Designing a nanobody against catechol 2,3-dioxygenase

How do you grip a patch of protein that offers few polar side chains? This site on catechol 2,3-dioxygenase from Geodermatophilus is mostly alanines and aromatic rings on strands and loops, so a binder has to work with nonpolar surface and exposed backbone.

Target sequence: MDVAVVSVPVSDQEAAVRFWTGTAGLQVLADAEFAPGVRWVQVGVLGAATSLSLVTWFERMPPGSLQGVVFEVDDVDAAYARLSAAGLRFEGPLTTEAWGRQAVFRDPDGNGFVLSGRAPR

Starting nanobody: QVQLVESGGGLVQPGGRLRLSCAASGFTSRIYFMQWYRQSPGTERELVAAIMFIFDFTDYGDSVKGRFTISRDNAKTTVYLEMNSLKPEDTATYYCSAFSDSKTYWGRGTQVTVSS

Computed backbone of the complex, before any changes:
């Protein structure tokens, strides 16, 4: 059993695509019109098992209500520096935990995400 | 091989009803959603109705809201379009489509003619 798609509730799919591809550096994996003003949009890393769907249609998931999705990377310091230079705003510097390092960022709607790295040393 | 087969079109009087069917077969990847489009000669295809397979979410073009209903058979990959209160402007070739593997697949279409 694999998690294939995680739904991220957004208010504006176009703005969300610009954030995830331009600022966060992910790729568009699928983008097709579902209905007038409603797109089926997936962003993620090519070849990864899990992708994000940028959704507007779940009444119980208002834009910005998703929290705690973790992006795990091999070199979190390098990723943090690169994403910061691309304009991604973290809610503070990387914090150090016994198991590794992490920082929180948000998309334009306020959905919360964690950039996390396993302890390299 | 991938195939979408529409059926159920025909000639009907204004105010009448029709039910279209679209049977999907040969897909080896997940179908995310299916749609009905329509097209009259000299026009672009117009989205009529859409149904998500994952979330059981539906939506409609403005001109058919309240008159048309899209549904599916949970046991089969078959989608239906219930068309009520038909008007002459609903006359078109109706096409089924499916989105799978980052690509849109199309059926051959079925003709609906609404004539007084």
């Amino acid at each position: 059993m694999d998690v294939a798609v995680v739904s991220v509730p957004v208010s504006d799919q176009e703005a969300a695509v610009r954030f995830w591809t331009g600022t966060a550096g992910l790729q568009v994996l699928a983008d097709a019109e579902f209905a007038p003003g409603v797109r089926w949009v997936q962003v993620g890393v090519l070849g990864a098992a899990t992708s994000l769907s940028l959704v507007t249609w779940f009444e119980r998931m208002p834009p910005g209500s998703l929290q705690g999705v973790v992006f795990e990377v091999d070199d979190v310091d390098a990723a943090y520096a690169r994403l910061s230079a691309a304009g991604l705003r973290f809610e503070g510097p990387l914090t150090t935990e016994a198991w590794g390092r992490q920082a929180v960022f948000r998309d334009p709607d306020g959905n919360g995400f964690v950039l996390s790295g396993r302890a390299p040393r | 091989q991938v195939q979408l087969v529409e059926s159920g079109g025909g000639l009907v009087q204004p105010g009448g009803r029709l039910r279209l069917s679209c049977a999907a077969s040969g897909f080896t990847s997940r179908i995310y959603f299916m749609q009905w489009y329509r097209q009259s000669p000299g026009t672009e295809r117009e989205l009529v109705a859409a149904i998500m397979f994952i979330f059981d979410f539906t939506d409609y073009g403005d001109s058919v809201k309240g008159r048309f209903t899209i549904s599916r058979d949970n046991a089969k990959t078959t989608v239906y379009l219930e068309m009520n209160s038909l008007k002459p402007e609903d006359t078109a070739t109706y096409y089924c489509s499916a989105f799978s593997d980052s690509k849109t697949y199309w059926g051959r279409g079925t003709q609906v003619t609404v004539s007084s």

All structures and binding changes here are computed, with none measured. Numbering runs sequentially along each chain, without an antibody scheme. Target residues are labelled as such, and all others are the binder's. Each mutant is built on the incumbent, the best design so far.

The first mutant changes phenylalanine 57 to asparagine and aspartate 59 to phenylalanine, both in CDR2. Phe57 lies against target Phe34 and Trp57, and Asp59 against target Ala35. Once these edits are adopted, the binder is predicted to bind more tightly, so this becomes the incumbent. Asn57 hydrogen-bonds to the backbone of target Trp57, while Phe59 covers target Ala35 and Pro36, displacing Leu47's contact with the proline. A ring plausibly suits that nonpolar spot better than a charge, though either edit could be responsible.

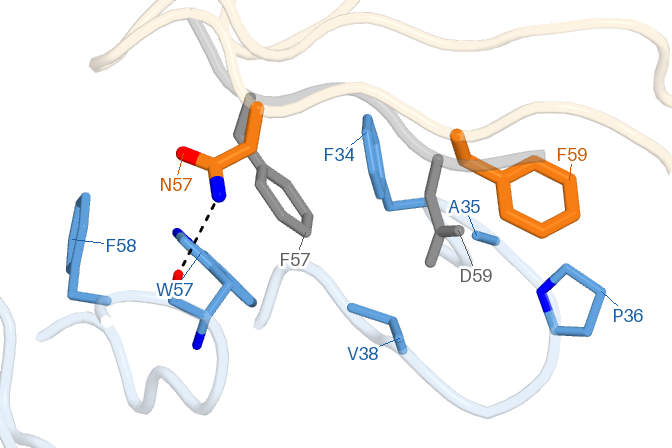
Aspartate 59 to phenylalanine and phenylalanine 57 to asparagine near target Ala35, Pro36 and Trp57, with old side chains gray, new ones orange and target residues blue. Dashes in these pictures mark polar contacts in a single prediction; the text counts only contacts that most of the models share.

Next come phenylalanine 33 to tyrosine, isoleucine 51 to threonine and asparagine 57 to aspartate. Phe33, in CDR1, contacts target Ala32, Phe34 and Trp40, Ile51 grazes target Phe34, and Asn57 has its backbone bond. Per the model, binding moves downward. Tyr33 bonds to the backbone of target Glu33 but leaves Ala32, and Asp57 loses its hydrogen bond. The new bond apparently fails to cover the losses.

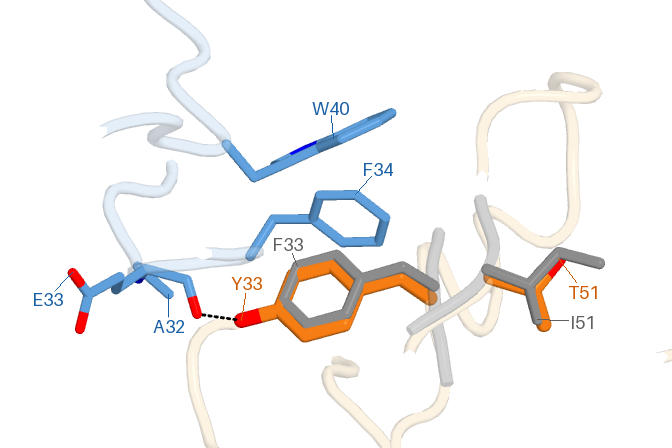
Phenylalanine 33 to tyrosine and isoleucine 51 to threonine beside target Ala32, Glu33, Phe34 and Trp40.

Now take arginine 30 to lysine, phenylalanine 33 to isoleucine and serine 102 to glutamine. Arg30 brushes target Ala4, Phe33 spans its patch, and Ser102, in CDR3, bonds to the backbone of target Leu29. Owing to these edits, the modelled complex weakens. Gln102 keeps that bond and adds packing, but Lys30 has no lasting contact and Ile33 reaches only target Phe34. The missing ring is the likeliest cost.

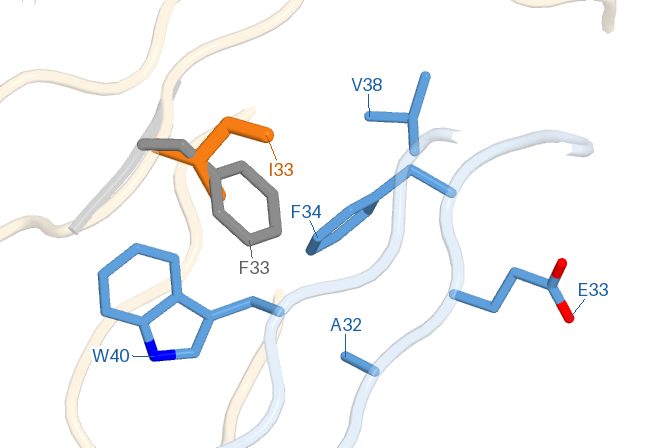
Phenylalanine 33 to isoleucine near target Ala32, Phe34 and Trp40.

Another mutant pairs tyrosine 32 to proline with asparagine 57 to serine. Tyr32, in CDR1, rests on target Trp40 and Gln42, and Asn57 on target Trp57. This variant is expected to bind on par with the incumbent, which stays. Pro32 retains Trp40, Ser57 makes only glancing contact, and Phe55 picks up both target tryptophans. The tyrosine and the asparagine's bond look dispensable, unless Phe55 compensates.

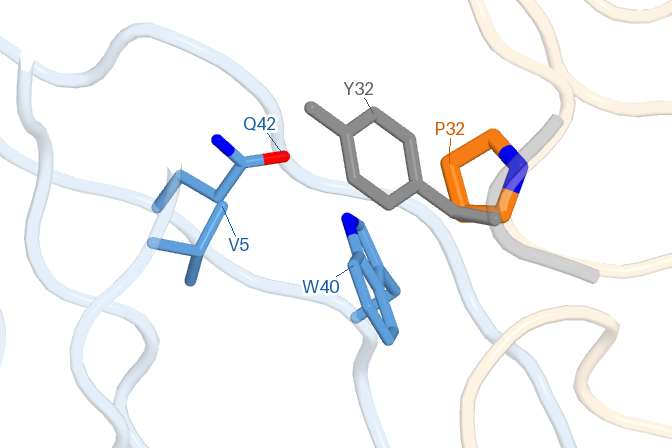
Tyrosine 32 to proline beside target Trp40 and Gln42.

The same Tyr32, on target Trp40 and Gln42, and Phe33, on target Ala32, Phe34 and Trp40, change together: tyrosine 32 to valine and phenylalanine 33 to isoleucine. The predicted hold is much looser. Val32 keeps only Trp40 and Ile33 only Phe34. The binder shifts, and Gln35 loses its hydrogen bonds to the backbone of target Glu33 and Phe34. Shrinking both neighboring rings may unseat it.

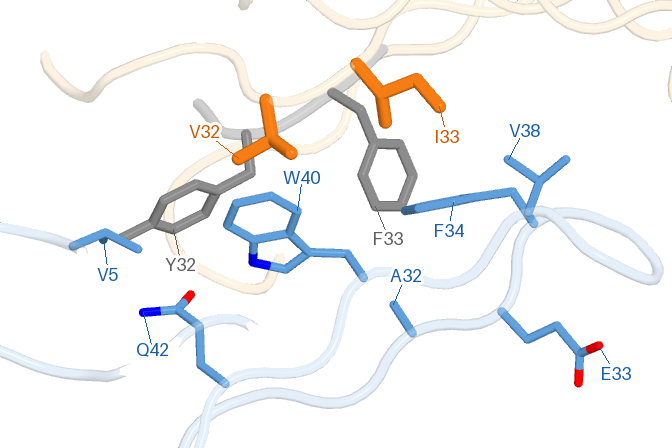
Phenylalanine 33 to isoleucine and tyrosine 32 to valine near target Phe34, Trp40 and Gln42.

Consider tyrosine 32 to methionine, phenylalanine 59 to leucine and phenylalanine 99 to tyrosine. Tyr32 touches target Trp40 and Gln42, Phe59 target Ala35 and Pro36, and Phe99, in CDR3, target Ala30, Ala32 and Trp40. This set badly underperforms the incumbent in the model. Met32 loses Gln42, Leu59 trades Pro36 for target Phe34 and Val38, and Tyr99 keeps the same partners. Burying a hydroxyl could be costly, but the contacts leave so large a drop unexplained.

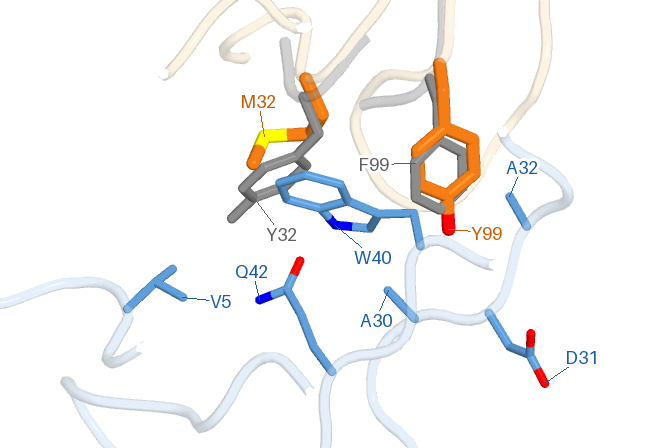
Phenylalanine 99 to tyrosine and tyrosine 32 to methionine near target Ala30, Ala32, Trp40 and Gln42.

Then come tyrosine 32 to asparagine, phenylalanine 53 to methionine and serine 100 to threonine. Only Tyr32 has steady partners, target Trp40 and Gln42. With these adopted, predicted binding tightens, and the mutant takes over as incumbent. Asn32 touches just Trp40, Met53 and Thr100 stay off the target, and Ser102 loses its backbone bond. Nothing in the contacts accounts for the gain.

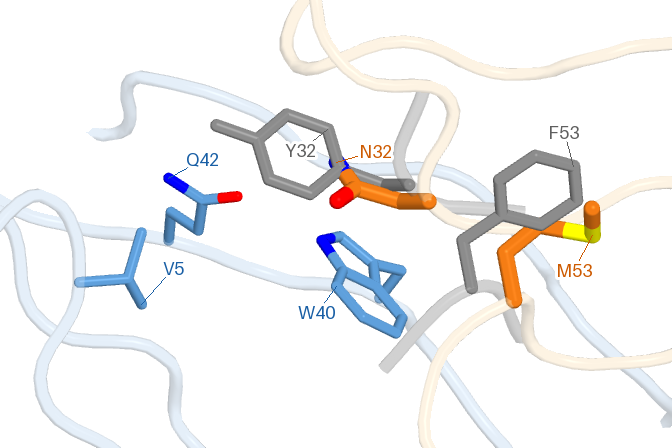
Tyrosine 32 to asparagine and phenylalanine 53 to methionine, with target Trp40 and Gln42.

The following mutant carries methionine 52 to tryptophan, asparagine 57 to methionine and aspartate 101 to isoleucine. Met52, in CDR2, nestles among target Phe34, Trp40 and Trp57, Asn57 bonds to target Trp57's backbone, and Asp101 skims target Leu29 and Ala30. Computed binding falls sharply. The model cannot place the binder reliably, so new contacts are unknown. A rigid indole may not fit where methionine bends between rings.

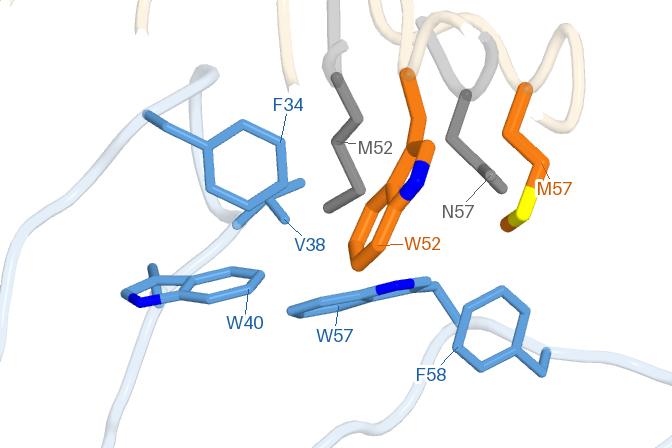
Methionine 52 to tryptophan and asparagine 57 to methionine among target Phe34, Trp40 and Trp57.

Now try isoleucine 51 to tryptophan, asparagine 57 to leucine and aspartate 101 to methionine. Ile51 and Asp101 only graze the target, and Asn57 holds target Trp57. The modelled complex stays about as strong, and the incumbent remains. Trp51 still grazes target Phe34, Leu57 swaps the hydrogen bond for packing on target Phe34 and Trp57, and Met101 meets target Leu29, Ala30 and Gln42. Extra contact at these margins seems to buy little.

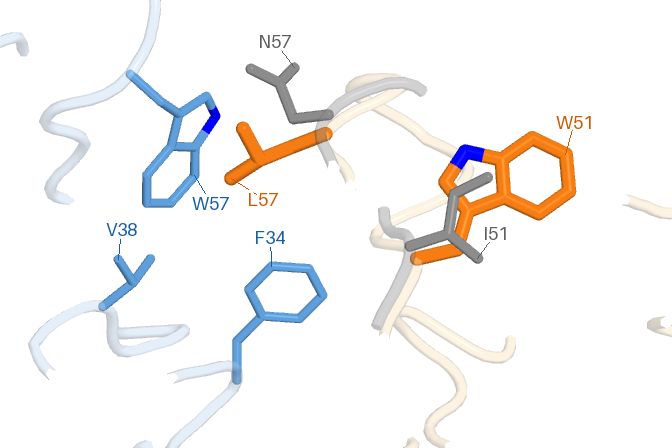
Asparagine 57 to leucine and isoleucine 51 to tryptophan near target Phe34 and Trp57.

Next are isoleucine 51 to asparagine, phenylalanine 55 to tyrosine and phenylalanine 99 to isoleucine. Ile51 brushes target Phe34, Phe55 in CDR2 meets target Phe58, and Phe99 covers target Ala30, Ala32 and Trp40. This variant is expected to bind far more weakly. No trustworthy pose emerges. Branched isoleucine may fill Phe99's flat space poorly, though the other edits could contribute.

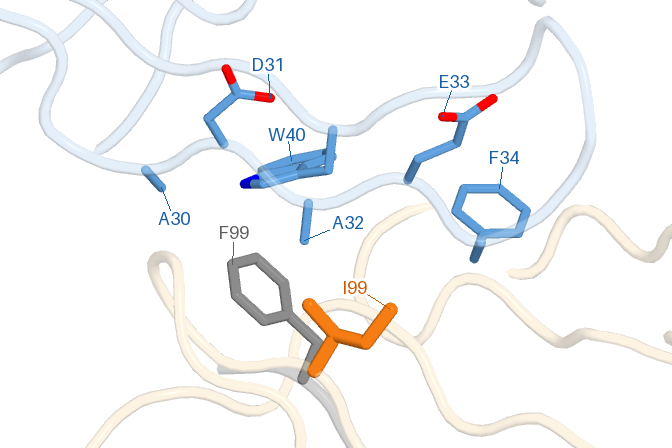
Phenylalanine 99 to isoleucine near target Ala30, Ala32 and Trp40.

Take glutamine 35 to arginine with serine 102 to leucine. Gln35 bonds to the backbone of target Glu33 and Phe34, while Ser102 now just skims target Leu29. The computed hold is looser. Leu102 remains marginal, and Arg35 keeps only the Glu33 bond. Glutamine's amide both donates and accepts hydrogen bonds, which probably suits exposed backbone better than donor-only arginine.

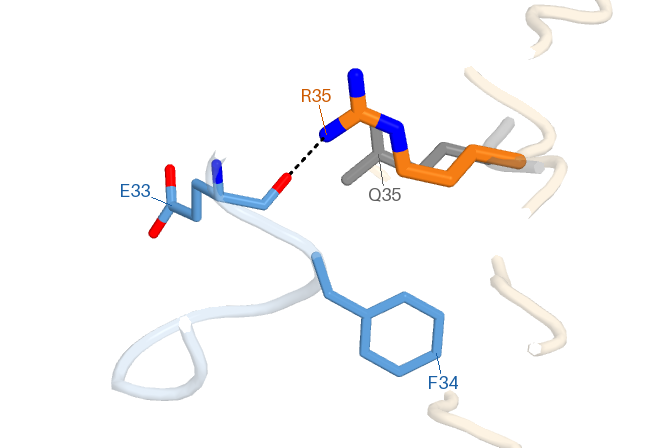
Glutamine 35 to arginine beside target Glu33 and Phe34.

Methionine 52 to histidine comes with phenylalanine 99 to isoleucine. Both old residues touch target Trp40, with Met52 also on target Phe34 and Trp57, and Phe99 on target Ala30 and Ala32. In the model, the pair falls far short of the incumbent. Again the binder's placement is uncertain. Disturbing the nonpolar cover on both sides of Trp40 is a plausible cause.

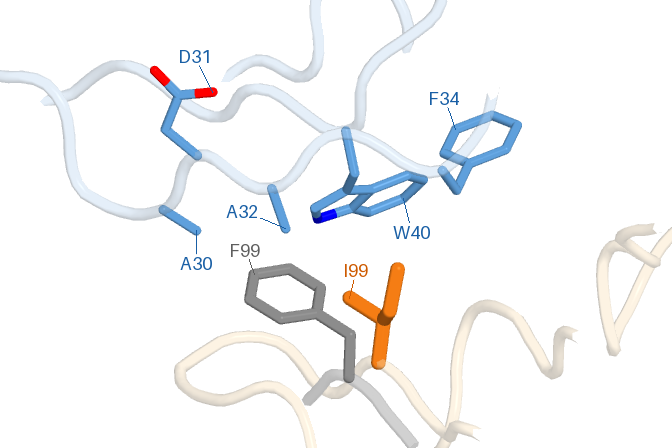
Phenylalanine 99 to isoleucine beside target Ala30, Ala32 and Trp40.

Another mutant combines phenylalanine 33 to leucine, isoleucine 51 to valine and phenylalanine 55 to leucine. Phe33 spans target Ala32, Phe34 and Trp40, Ile51 grazes target Phe34, and Phe55 meets target Phe58. With these in place, the binder is predicted to bind much more loosely. Leu33 loses Ala32, while Val51 and Leu55 keep their partners. Hydrophobicity alone seems insufficient without the breadth of the rings.

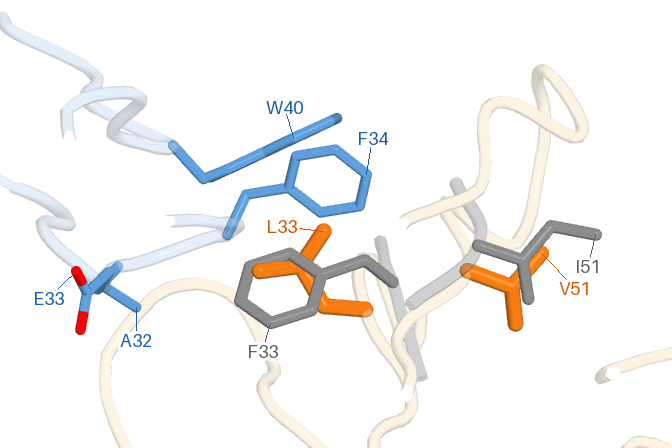
Phenylalanine 33 to leucine and isoleucine 51 to valine near target Ala32, Phe34 and Trp40.

Now come isoleucine 31 to leucine, aspartate 56 to glycine and lysine 103 to arginine, one in each CDR and none in steady contact with the target. Per the model, binding moves upward, making this the incumbent. The new residues also stay off the target, but Phe55 gains target Trp40 and Ser102 regains its bond to target Leu29. The effect is probably indirect, perhaps with glycine letting CDR2 settle.

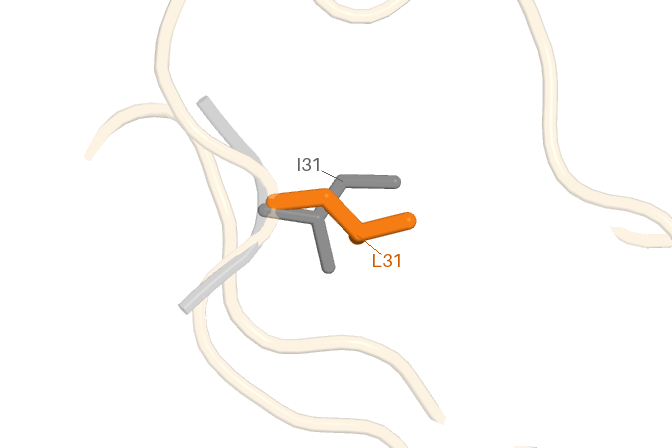
Isoleucine 31 to leucine, with no target residue close enough to draw.

Consider phenylalanine 55 to methionine, phenylalanine 59 to tryptophan and serine 102 to tyrosine. Phe55 bridges target Trp40 and Phe58, Phe59 covers target Ala35 and Pro36, and Ser102 bonds to target Leu29. Through these edits, the predicted complex weakens. Met55 loses Trp40, Trp59 finds no new partner, and Tyr102 exchanges the bond for packing on target Leu29 and Ala30. Added bulk apparently cannot replace what is lost.

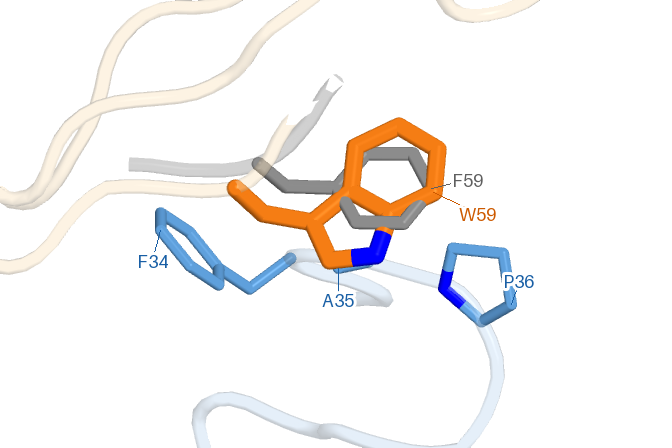
Phenylalanine 59 to tryptophan beside target Ala35 and Pro36.

Then there are phenylalanine 33 to tryptophan, phenylalanine 99 to alanine and serine 102 to leucine. Both rings touch target Ala32 and Trp40, and Ser102 bonds to target Leu29. This variant is expected to bind much more weakly. Trp33 keeps the old partners and adds target Glu33, but Ala99 and Leu102 disengage, and Gln35 loses its bond to that glutamate's backbone. The gap at 99 likely matters, and Trp33 may crowd Gln35.

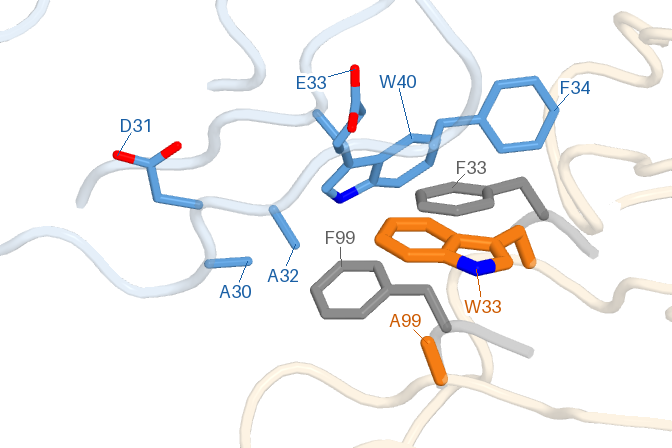
Phenylalanine 33 to tryptophan and phenylalanine 99 to alanine near target Ala30, Ala32, Glu33 and Trp40.

Take phenylalanine 55 to alanine, phenylalanine 59 to tyrosine and phenylalanine 99 to methionine. These rings cover, respectively, target Trp40 and Phe58, target Ala35 and Pro36, and target Ala30, Ala32 and Trp40. The modelled hold is looser. Tyr59 and Met99 preserve their contacts, but Ala55 loses Trp40 and Ser102's bond disappears. Thinner packing around Trp40 may be the reason.

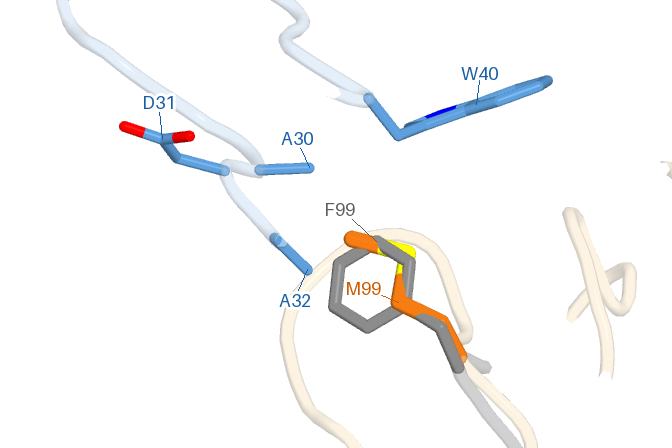
Phenylalanine 99 to methionine near target Ala30, Ala32 and Trp40.

Methionine 52 to proline is paired with asparagine 57 to tyrosine. Met52 sits among target Phe34, Trp40 and Trp57, while Asn57 now only brushes target Phe34 and Trp57. This set greatly underperforms the incumbent in the prediction. Both new residues miss target Trp57. Proline probably lacks the reach and may distort CDR2.

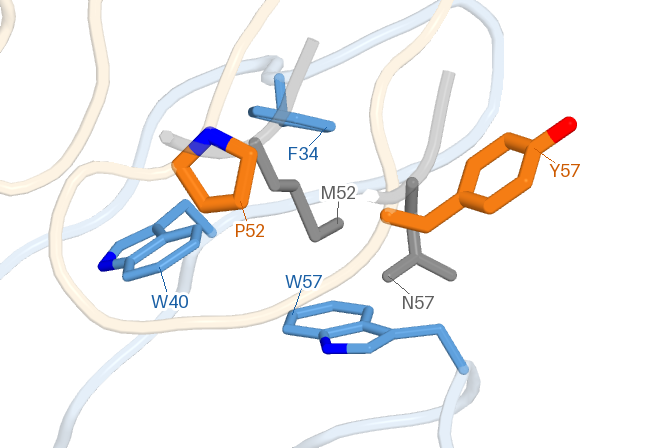
Methionine 52 to proline and asparagine 57 to tyrosine near target Phe34, Trp40 and Trp57.

The best design overall is the incumbent carrying Leu31, Asn32, Met53, Gly56, Asn57, Phe59, Thr100 and Arg103. It is predicted to bind far better than the start, with a confidently modelled interface.

Final sequence: QVQLVESGGGLVQPGGRLRLSCAASGFTSRLNFMQWYRQSPGTERELVAAIMMIFGNTFYGDSVKGRFTISRDNAKTTVYLEMNSLKPEDTATYYCSAFTDSRTYWGRGTQVTVSS

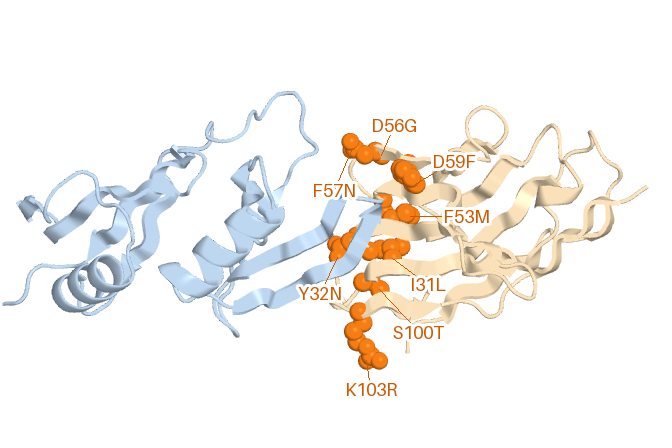
The final complex, with the target pale blue, the binder pale orange and side chains that differ from the start as orange spheres.

The predictions favor close nonpolar cover around target Phe34 and Trp40: phenylalanines at binder positions 33, 55 and 99, and a flexible methionine at 52 that also reaches target Trp57. They favor Phe59 over target Ala35 and Pro36, Gln35 against the backbone of target Glu33 and Phe34, and a small Ser102 near target Leu29. Positions 32 and 57 can accept quite different side chains, and edits outside the interface can help. Avoid shrinking the phenylalanines, enlarging them or adding hydroxyls, and avoid rings at 52 or arginine at 35. Every mutant combines edits, so each single-position preference remains an inference.